The target is an HTH gntR-type domain-containing protein from Actinomycetes.

Target sequence: MKTHERVMAWVTEELQSGRLTIGDHLPGERALAEALGISRGSLREALRVLEALGTIRTSTGSGPRSGTILTAAPEQALALALSMQLATRHVEHEHIYEARLLLETWSAEHAELGASDLAAAEALLDRMDDPALAVPDFLELDAEFHVTIARAAHNPLLSTLMDALRTSIADHTRERAEALPDWPSTAVRLRSEHRGILERLRADDRAGAAERIRAHIRGYYRETSQSAPTPDA

Starting binder: MSEEDRERLRRLLRAVFSRNKEYFRRLFDDDDDDDDDIDSLVDSAVEFLVALFDKSNSPEFKTVIDLYEKLNKILF

The two are predicted to dock like this:
């Protein structure tokens, strides 16, 4: 059994027995290495792997918060799994659209925006009002607006999954914009839709905000899927 | 966490990690690239994560797995 496997097996047994719980410090490196019959160098290497898996956090210094803490949170491992798949598999535009509908409408239904969240969202919309913005710059601000709403749901899973998808979403919306015949008209509509969403959130109308977000995402996908507008005669 | 939910999570993580064995080989900085060694490591990581999630105090754990499975079906 490799050293990494010994360390993982030890942590698993301590968890199952109840001798270790999430949030606890692991034993010091010297003590743990002795208990497992491995070198301290091998233990450090194994702990780096556990940290890369998002299951421990190492803090430096001396004091009650220093050392290695078991910090497993389901959202971190699942976001890692999602990121690994996004890095290695192709994702179709329509699949990104459906993922946005799922995550963003749920976020709106559970959003609890405080004064600072609302101010941050409004500042983003104010920046998007600049008619000189290039398409990529507008869509970067757009993505940040939607992430701000997702953070306001105060659900670490949603925030972490949205963050894992962020680059895929940004690339998707930009690529779709290339099909648009009249970006200035689209931008005017998107600005209006964003303001409508924020209005519902200020009114604490979560269901209304979710409906507006759904229509917003559907409208953009539908518009970018259609033929170029018929020219005026 | 129910036994059904543990098995759902195990299958999900095993499928993802087995697809991404190159990630684990590089992460461990191991010049032994035998697939049997990597498969054992993937199995160990999966069981480790399942055990951690089982002991998590997240009240939304079933919702977390359900959401991830829906998202995974949509994307892939």
């Amino acid at each position: 059994m490799k050293t990494h496997e010994r360390v993982m097996a030890w942590v698993t047994e301590e968890l199952q027995s109840g001798r270790l719980t999430i949030g606890d410090h692991l034993p010091g490196e010297r003590a743990l290495a002795e208990a497992l019959g491995i070198s301290r160098g091998s233990l450090r290497e194994a702990l780096r792997v556990l940290e890369a898996l998002g299951t421990i956090r190492t803090s430096t210094g001396s004091g009650p918060r220093s050392g290695t803490i078991l910090t497993a949170a389901p959202e971190q491992a699942l976001a890692l799994a999602l990121s690994m798949q996004l890095a290695t598999r192709h994702v179709e535009h329509e699949h990104i659209y459906e993922a946005r509908l799922l995550l963003e409408t749920w976020s709106a239904e559970h959003a609890e925006l405080g004064a600072s969240d609302l101010a941050a969202a409004e500042a983003l919309l104010d920046r998007m009002d600049d008619p000189a913005l290039a398409v990529p710059d507008f869509l970067e601000l757009d993505a940040e607006f939607h992430v701000t709403i997702a953070r306001a749901a105060h659900n670490p899973l949603l925030s972490t999954l949205m963050d894992a998808l962020r680059t895929s979403i940004a690339d998707h919306t930009r690529e779709r914009a290339e099909a648009l015949p009249d970006w200035p008209s689209t931008a005017v509509r998107l600005r209006s839709e964003h303001r409508g969403i924020l209005e519902r959130l200020r009114a604490d109308d979560r269901a209304g905000a979710a409906e507006r977000i759904r229509a917003h995402i559907r409208g953009y996908y539908r518009e970018t899927s259609q033929s170029a507008p018929t020219p005026d005669a | 966490m129910s036994e059904e939910d543990r098995e759902r999570l195990r299958r999900l993580l095993r499928a993802v990690f087995s697809r991404n064995k190159e990630y684990f080989r590089r992460l461990f900085d191991d010049d032994d690239d035998d697939d049997d060694d990597i498969d054992s490591l993937v199995d160990s990581a999966v069981e480790f994560l399942v055990a951690l999630f089982d002991k998590s105090n997240s009240p939304e754990f079933k919702t977390v797995i359900d959401l991830y499975e829906k998202l995974n079906k949509i994307l892939f």

Every structure and binding outcome here is computed, not measured.

Might you tell me whether phenylalanine in place of the binder's Leu27, arginine in place of Glu60 and leucine in place of Phe76 make a weaker binder? Yes, weaker by prediction. Phe76 nestles against the target's Leu82, Gln85, Leu86, Arg89 and Val91, whereas the smaller leucine only grazes Gln85 and Arg89. Position 60 loses its hydrogen bond to target Asn155, while Phe27 adds contact with target Val49.

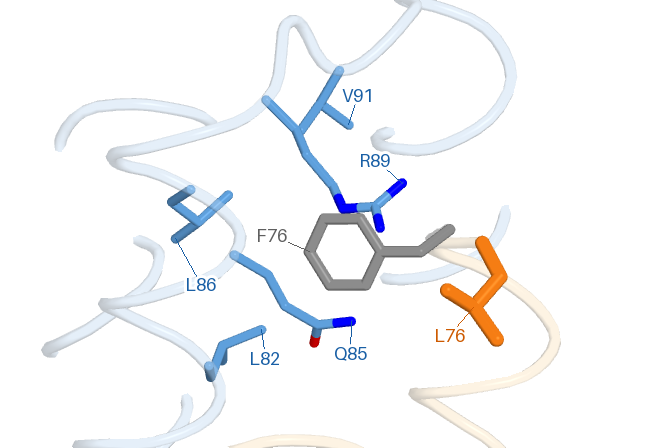
Leucine in place of Phe76 beside target Leu82, Gln85, Leu86, Arg89 and Val91, with the old side chain gray, the new orange and target residues blue. Here and below, any dashes link polar atoms that lie close in one sampled model; the text follows the consensus of the predictions, so the two can differ.

Does leucine in place of both Tyr68 and Phe76 weaken the interaction? Yes, in the prediction. In the binder's fourth helix, Leu68 keeps contact with target Leu78 and adds Leu161. Leu76, however, trades the ring's packing for a backbone hydrogen bond to target Arg89, probably a poor exchange.

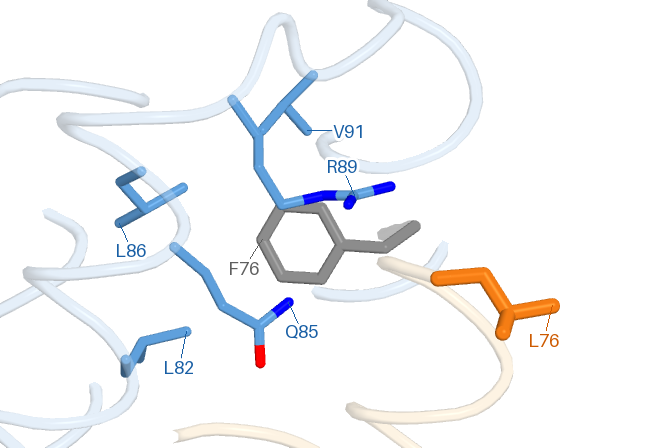
Leucine in place of Phe76 near target Leu82, Leu86 and Val91.

Are tyrosine in place of Phe28, proline in place of Ser58 and lysine in place of Leu75 expected to increase affinity? No; a decrease is expected. Leu75 rests on the target's Ile96, Ala99 and Leu165, a greasy patch presumably ill-suited to charge, and lysine makes only a backbone hydrogen bond to target His95. Tyr28 hydrogen-bonds to target His4 but leaves Val49. Position 58 stays out of steady contact.

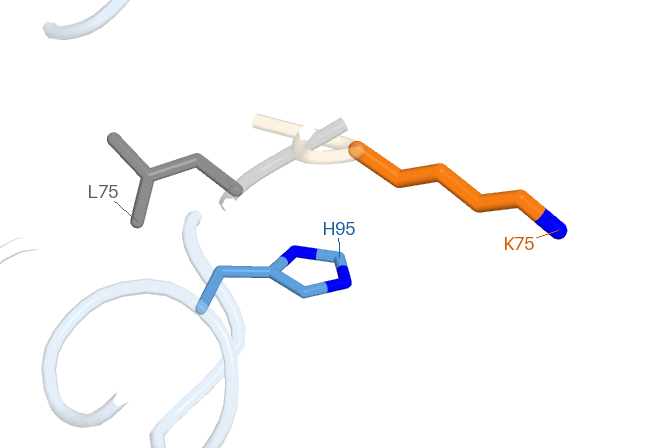
Lysine in place of Leu75 near target His95, with the old binder laid onto the new pose.

Would alanine in place of Asn72 and leucine in place of Phe76 make a weaker binder? Yes, a weaker one is predicted. Alanine cannot keep asparagine's hydrogen bond to target Gln85, and Leu76 again misses the target's nonpolar Leu82, Leu86 and Val91.

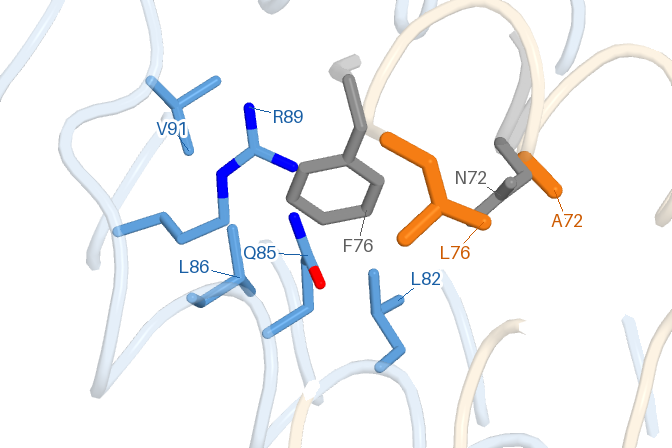
Leucine in place of Phe76 and alanine in place of Asn72, near target Gln85 and Arg89.

Do leucine in place of Arg19, phenylalanine in place of Asn20 and asparagine in place of Ser44 weaken the interaction? Yes, as modelled. Leu19 removes a positive charge near target Arg89 and touches Gln85 instead. Phe20 stays on target Met84 but forfeits a hydrogen bond to Thr88. Asn44 still hydrogen-bonds to target Glu5, with less packing. These losses may outweigh the relief from repulsion.

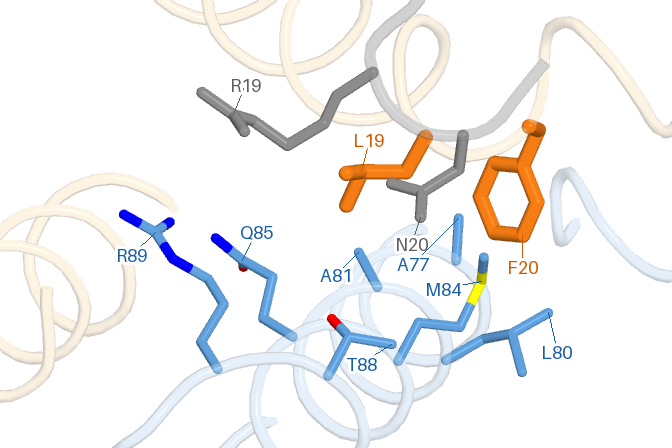
Phenylalanine in place of Asn20 and leucine in place of Arg19, near target Met84, Gln85, Thr88 and Arg89.

Are isoleucine in place of Lys55 and histidine in place of Glu60 expected to increase affinity? Yes, an increase is expected, and this becomes the running best. In the third helix, Ile55 extends lysine's contact with target Leu15 to Gln16, and a nonpolar side chain plausibly suits that leucine better. His60 only brushes target His154 and Asn155, so the old hydrogen bond seems dispensable.

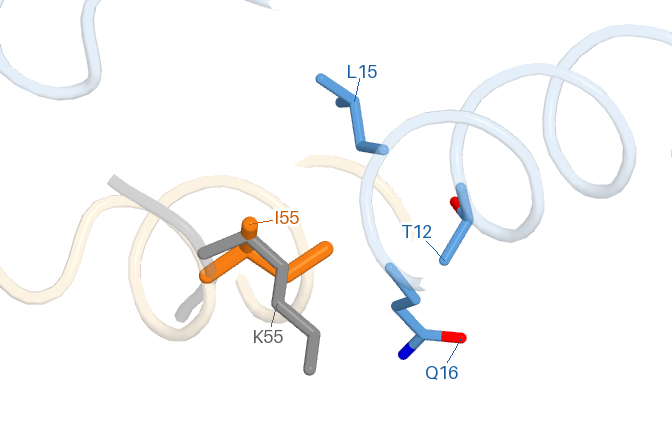
Isoleucine in place of Lys55 near target Thr12, Leu15 and Gln16.

I wonder whether leucine in place of Ser56, tyrosine in place of Ser58 and serine in place of Lys62 make a weaker binder. Not weaker; predicted stronger, in fact, and all three carry forward. Leu56 keeps target Pro74 and adds Ala72. Tyr58 reaches from a loop to pack against and hydrogen-bond with target Glu75, where serine had no lasting contact. The added coverage probably helps, since position 62 stays clear of the target.

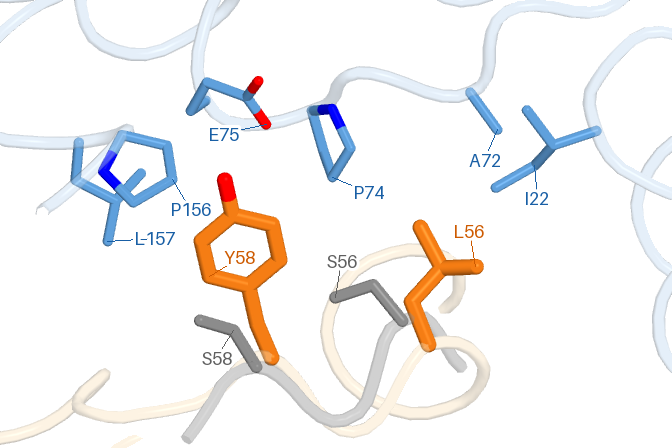
Leucine in place of Ser56 and tyrosine in place of Ser58, near target Ala72, Pro74 and Glu75.

Do valine in place of Tyr23, arginine in place of Phe28 and serine in place of Asn72 weaken the interaction? No, the predicted interaction is essentially unaffected, and the running best stands. Val23 keeps target Met84 but loses Ala52 and Leu80, and Ser72 drops the hydrogen bond to target Gln85. Arg28 adds a salt bridge to target Glu45, which may compensate.

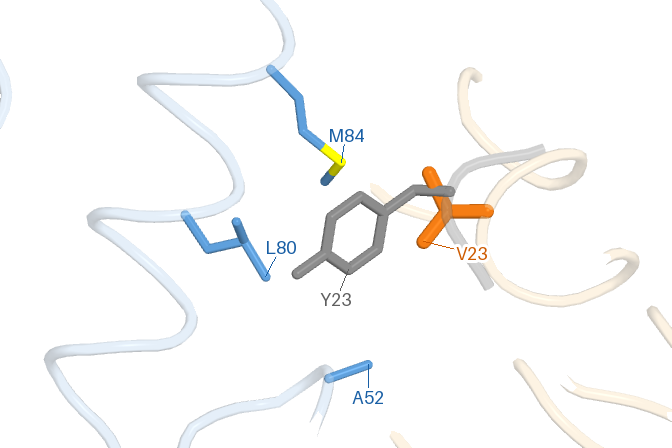
Valine in place of Tyr23 near target Ala52, Leu80 and Met84.

Are proline in place of Asp37, arginine in place of Leu67 and valine in place of Ile74 expected to increase affinity? No; little change is expected, and none is kept. Pro37 gives up a salt bridge to target Lys2. Arg67 keeps target Trp106 but leaves Leu102, while Val74 keeps target Glu98 and Ala99 but leaves His95 and Leu102. The contacts do not explain this tolerance.

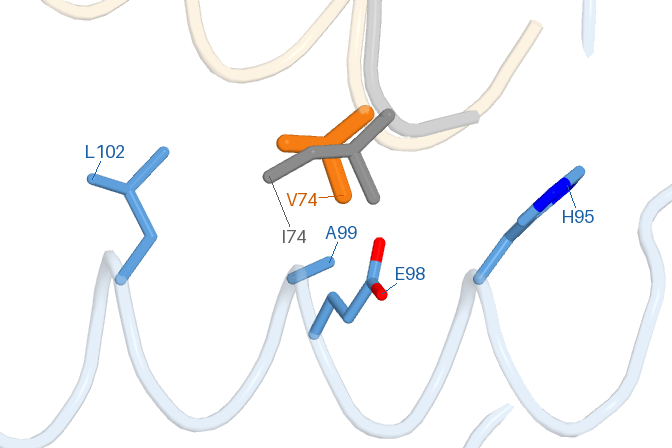
Valine in place of Ile74 near target His95, Glu98, Ala99 and Leu102.

Might phenylalanine in place of Leu13, glutamine in place of Arg19 and methionine in place of Val64 make a weaker binder? No, a stronger one is predicted, and it becomes the running best. In the first helix, Phe13 settles onto target Ala77 and Leu78, which leucine scarcely reached. Neutral Gln19 removes the like charge beside target Arg89, and the longer Met64 adds target Asn155 to its contact with Leu157. Any of the three could contribute.

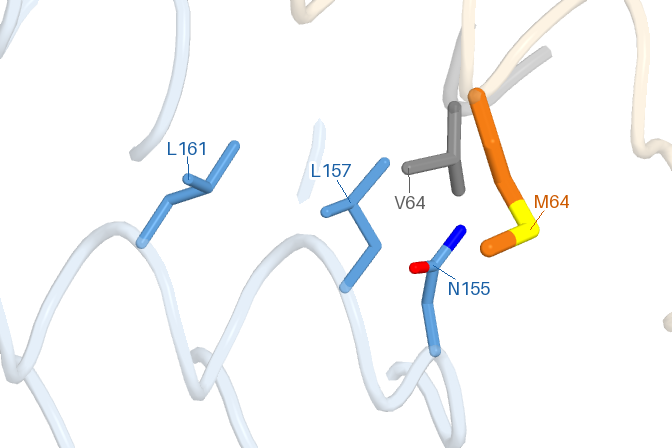
Methionine in place of Val64 near target Asn155, Leu157 and Leu161.

Do leucine in place of Asn20 and phenylalanine in place of Leu49 weaken the interaction? Yes, the computed interaction weakens. Leu20 spreads from target Met84 to Leu80 and Ala81, while Phe49 touches the same target Leu53, Pro74 and Ala77 as before. The binder's Phe13 and Val16 lose some packing, so the new residues may unsettle the first helix.

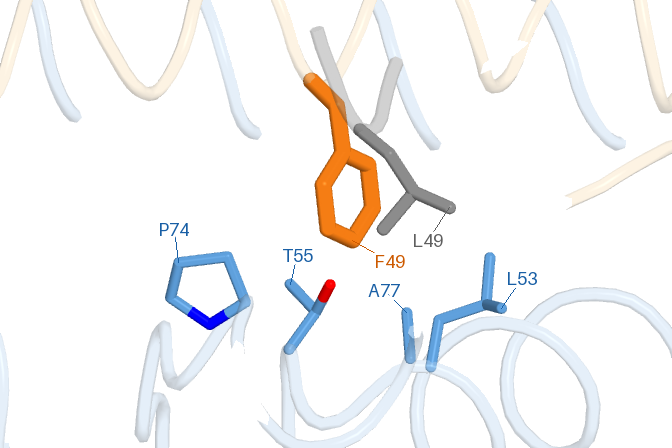
Phenylalanine in place of Leu49 near target Leu53, Thr55, Pro74 and Ala77.

Are isoleucine in place of both Leu52 and Leu67, and glutamate in place of Thr63, expected to increase affinity? No; a decrease is expected. The isoleucines retain their target partners, Pro74 for position 52 and Leu102 and Trp106 for position 67. Glu63 largely loses threonine's packing on target Trp106, and the binder's Val16 and Phe17 slip off target Met84.

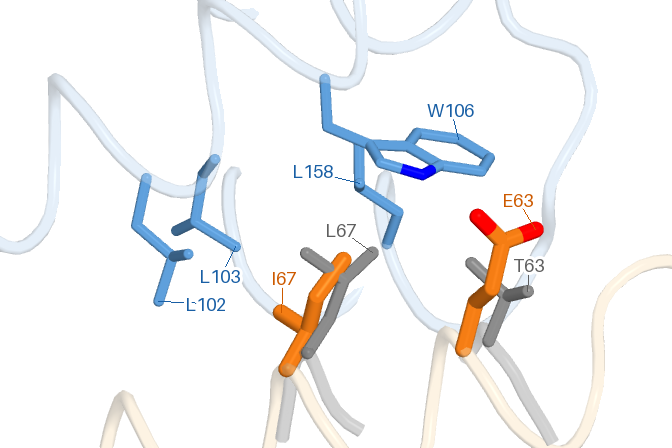
Isoleucine in place of Leu67 and glutamate in place of Thr63, near target Leu102 and Trp106.

Would phenylalanine in place of Leu41 and glutamate in place of Thr63 make a weaker binder? Yes, weaker as modelled. Phe41 adds target Met8 to His4 and Val49, and Glu63 now both packs on and hydrogen-bonds to target Trp106. These gains do not explain the decline, though the first helix again loses contact with target Met84.

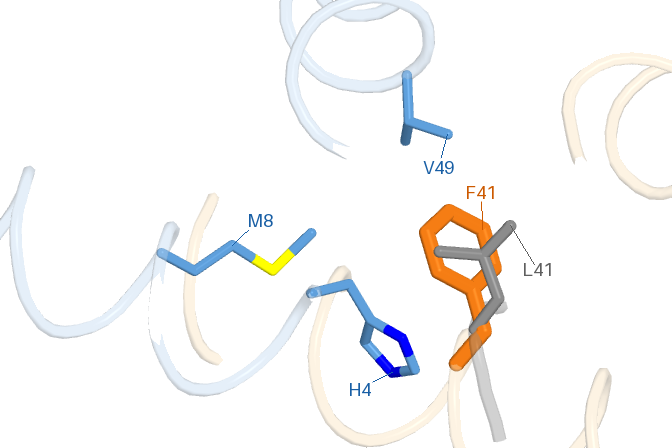
Phenylalanine in place of Leu41 near target His4, Met8 and Val49.

Do asparagine in place of Val16, glutamate in place of Asp36 and glutamine in place of Lys70 weaken the interaction? Yes, a weakening is predicted. Val16 lies against the target's Ala81, Met84 and Gln85. Polar asparagine keeps only Ala81, despite hydrogen-bonding to its backbone, and is the likeliest cause. Position 36 remains without steady contact, and position 70 stays on target Leu102.

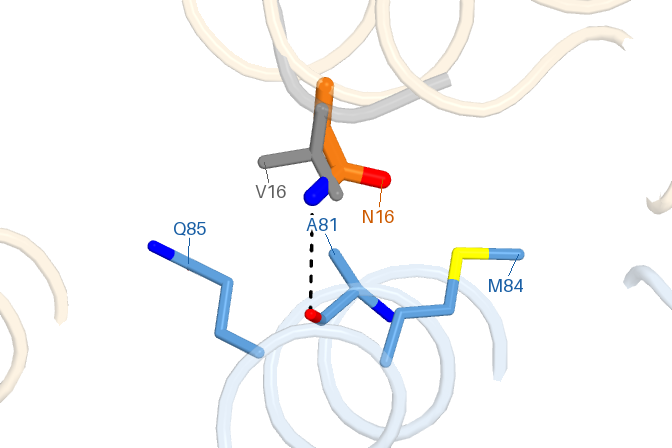
Asparagine in place of Val16 near target Ala81, Met84 and Gln85.

Are leucine in place of both Asp37 and Phe76, and tryptophan in place of Tyr68, expected to increase affinity? No; a large decrease is expected. Leu76 retains only target Gln85. Trp68 gains target Leu82 but loses tyrosine's hydrogen bond to the backbone of target Leu78. Leu37 forfeits the salt bridge to target Lys2, though that loss was tolerated in the round with proline.

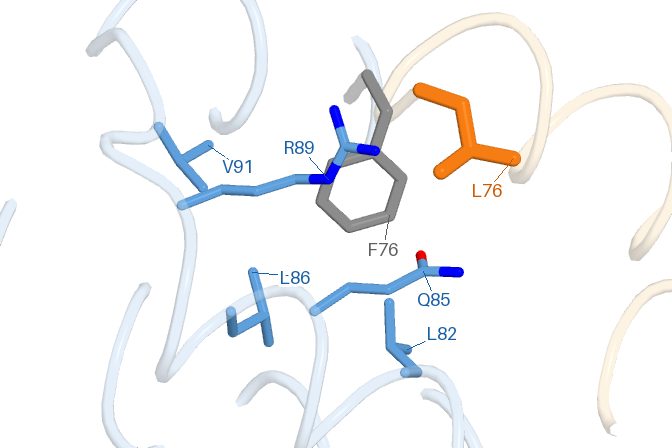
Leucine in place of Phe76 near target Leu82, Gln85, Leu86, Arg89 and Val91.

The overall best comes from the tenth round and carries Phe13, Gln19, Ile55, Leu56, Tyr58, His60, Ser62 and Met64. It is predicted to bind far better than the start, with a confidently modelled interface.

Final binder: MSEEDRERLRRLFRAVFSQNKEYFRRLFDDDDDDDDDIDSLVDSAVEFLVALFDILNYPHFSTMIDLYEKLNKILF

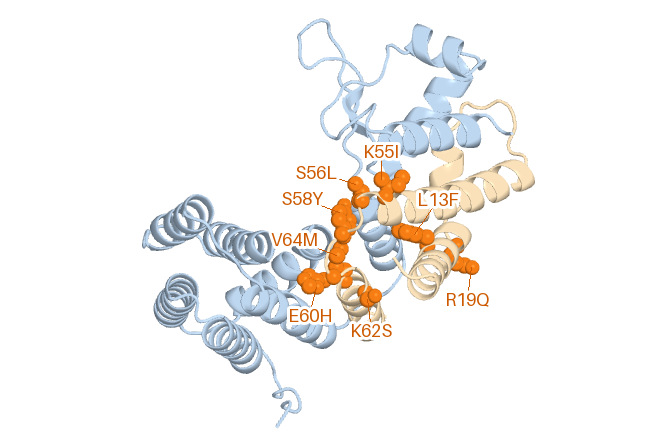
The final complex, with the target pale blue, the binder pale orange and side chains that differ from the start as orange spheres.

The predictions favor broad nonpolar coverage of this target's helices, although no replacement is tested alone. The strongest case is for the binder's Phe76 against target Leu82, Leu86 and Val91, since every round with leucine there fares worse. Nearby, Leu71 and Leu75 cover the patch around target Ala99, and Tyr68 offers both packing and a hydrogen bond at target Leu78. Elsewhere the favored binder has aromatic Phe13 and Phe48, nonpolar Val16, Ile55, Leu56 and Met64, Tyr58 reaching target Glu75, and neutral Gln19 near target Arg89.

The predictions argue against charge at binder position 75, glutamate at 63, asparagine at 16 and large nonpolar residues at 20. Individual polar links from positions 37, 60 and 72 appear more expendable, and extra contacts from a larger side chain do not guarantee better predicted binding.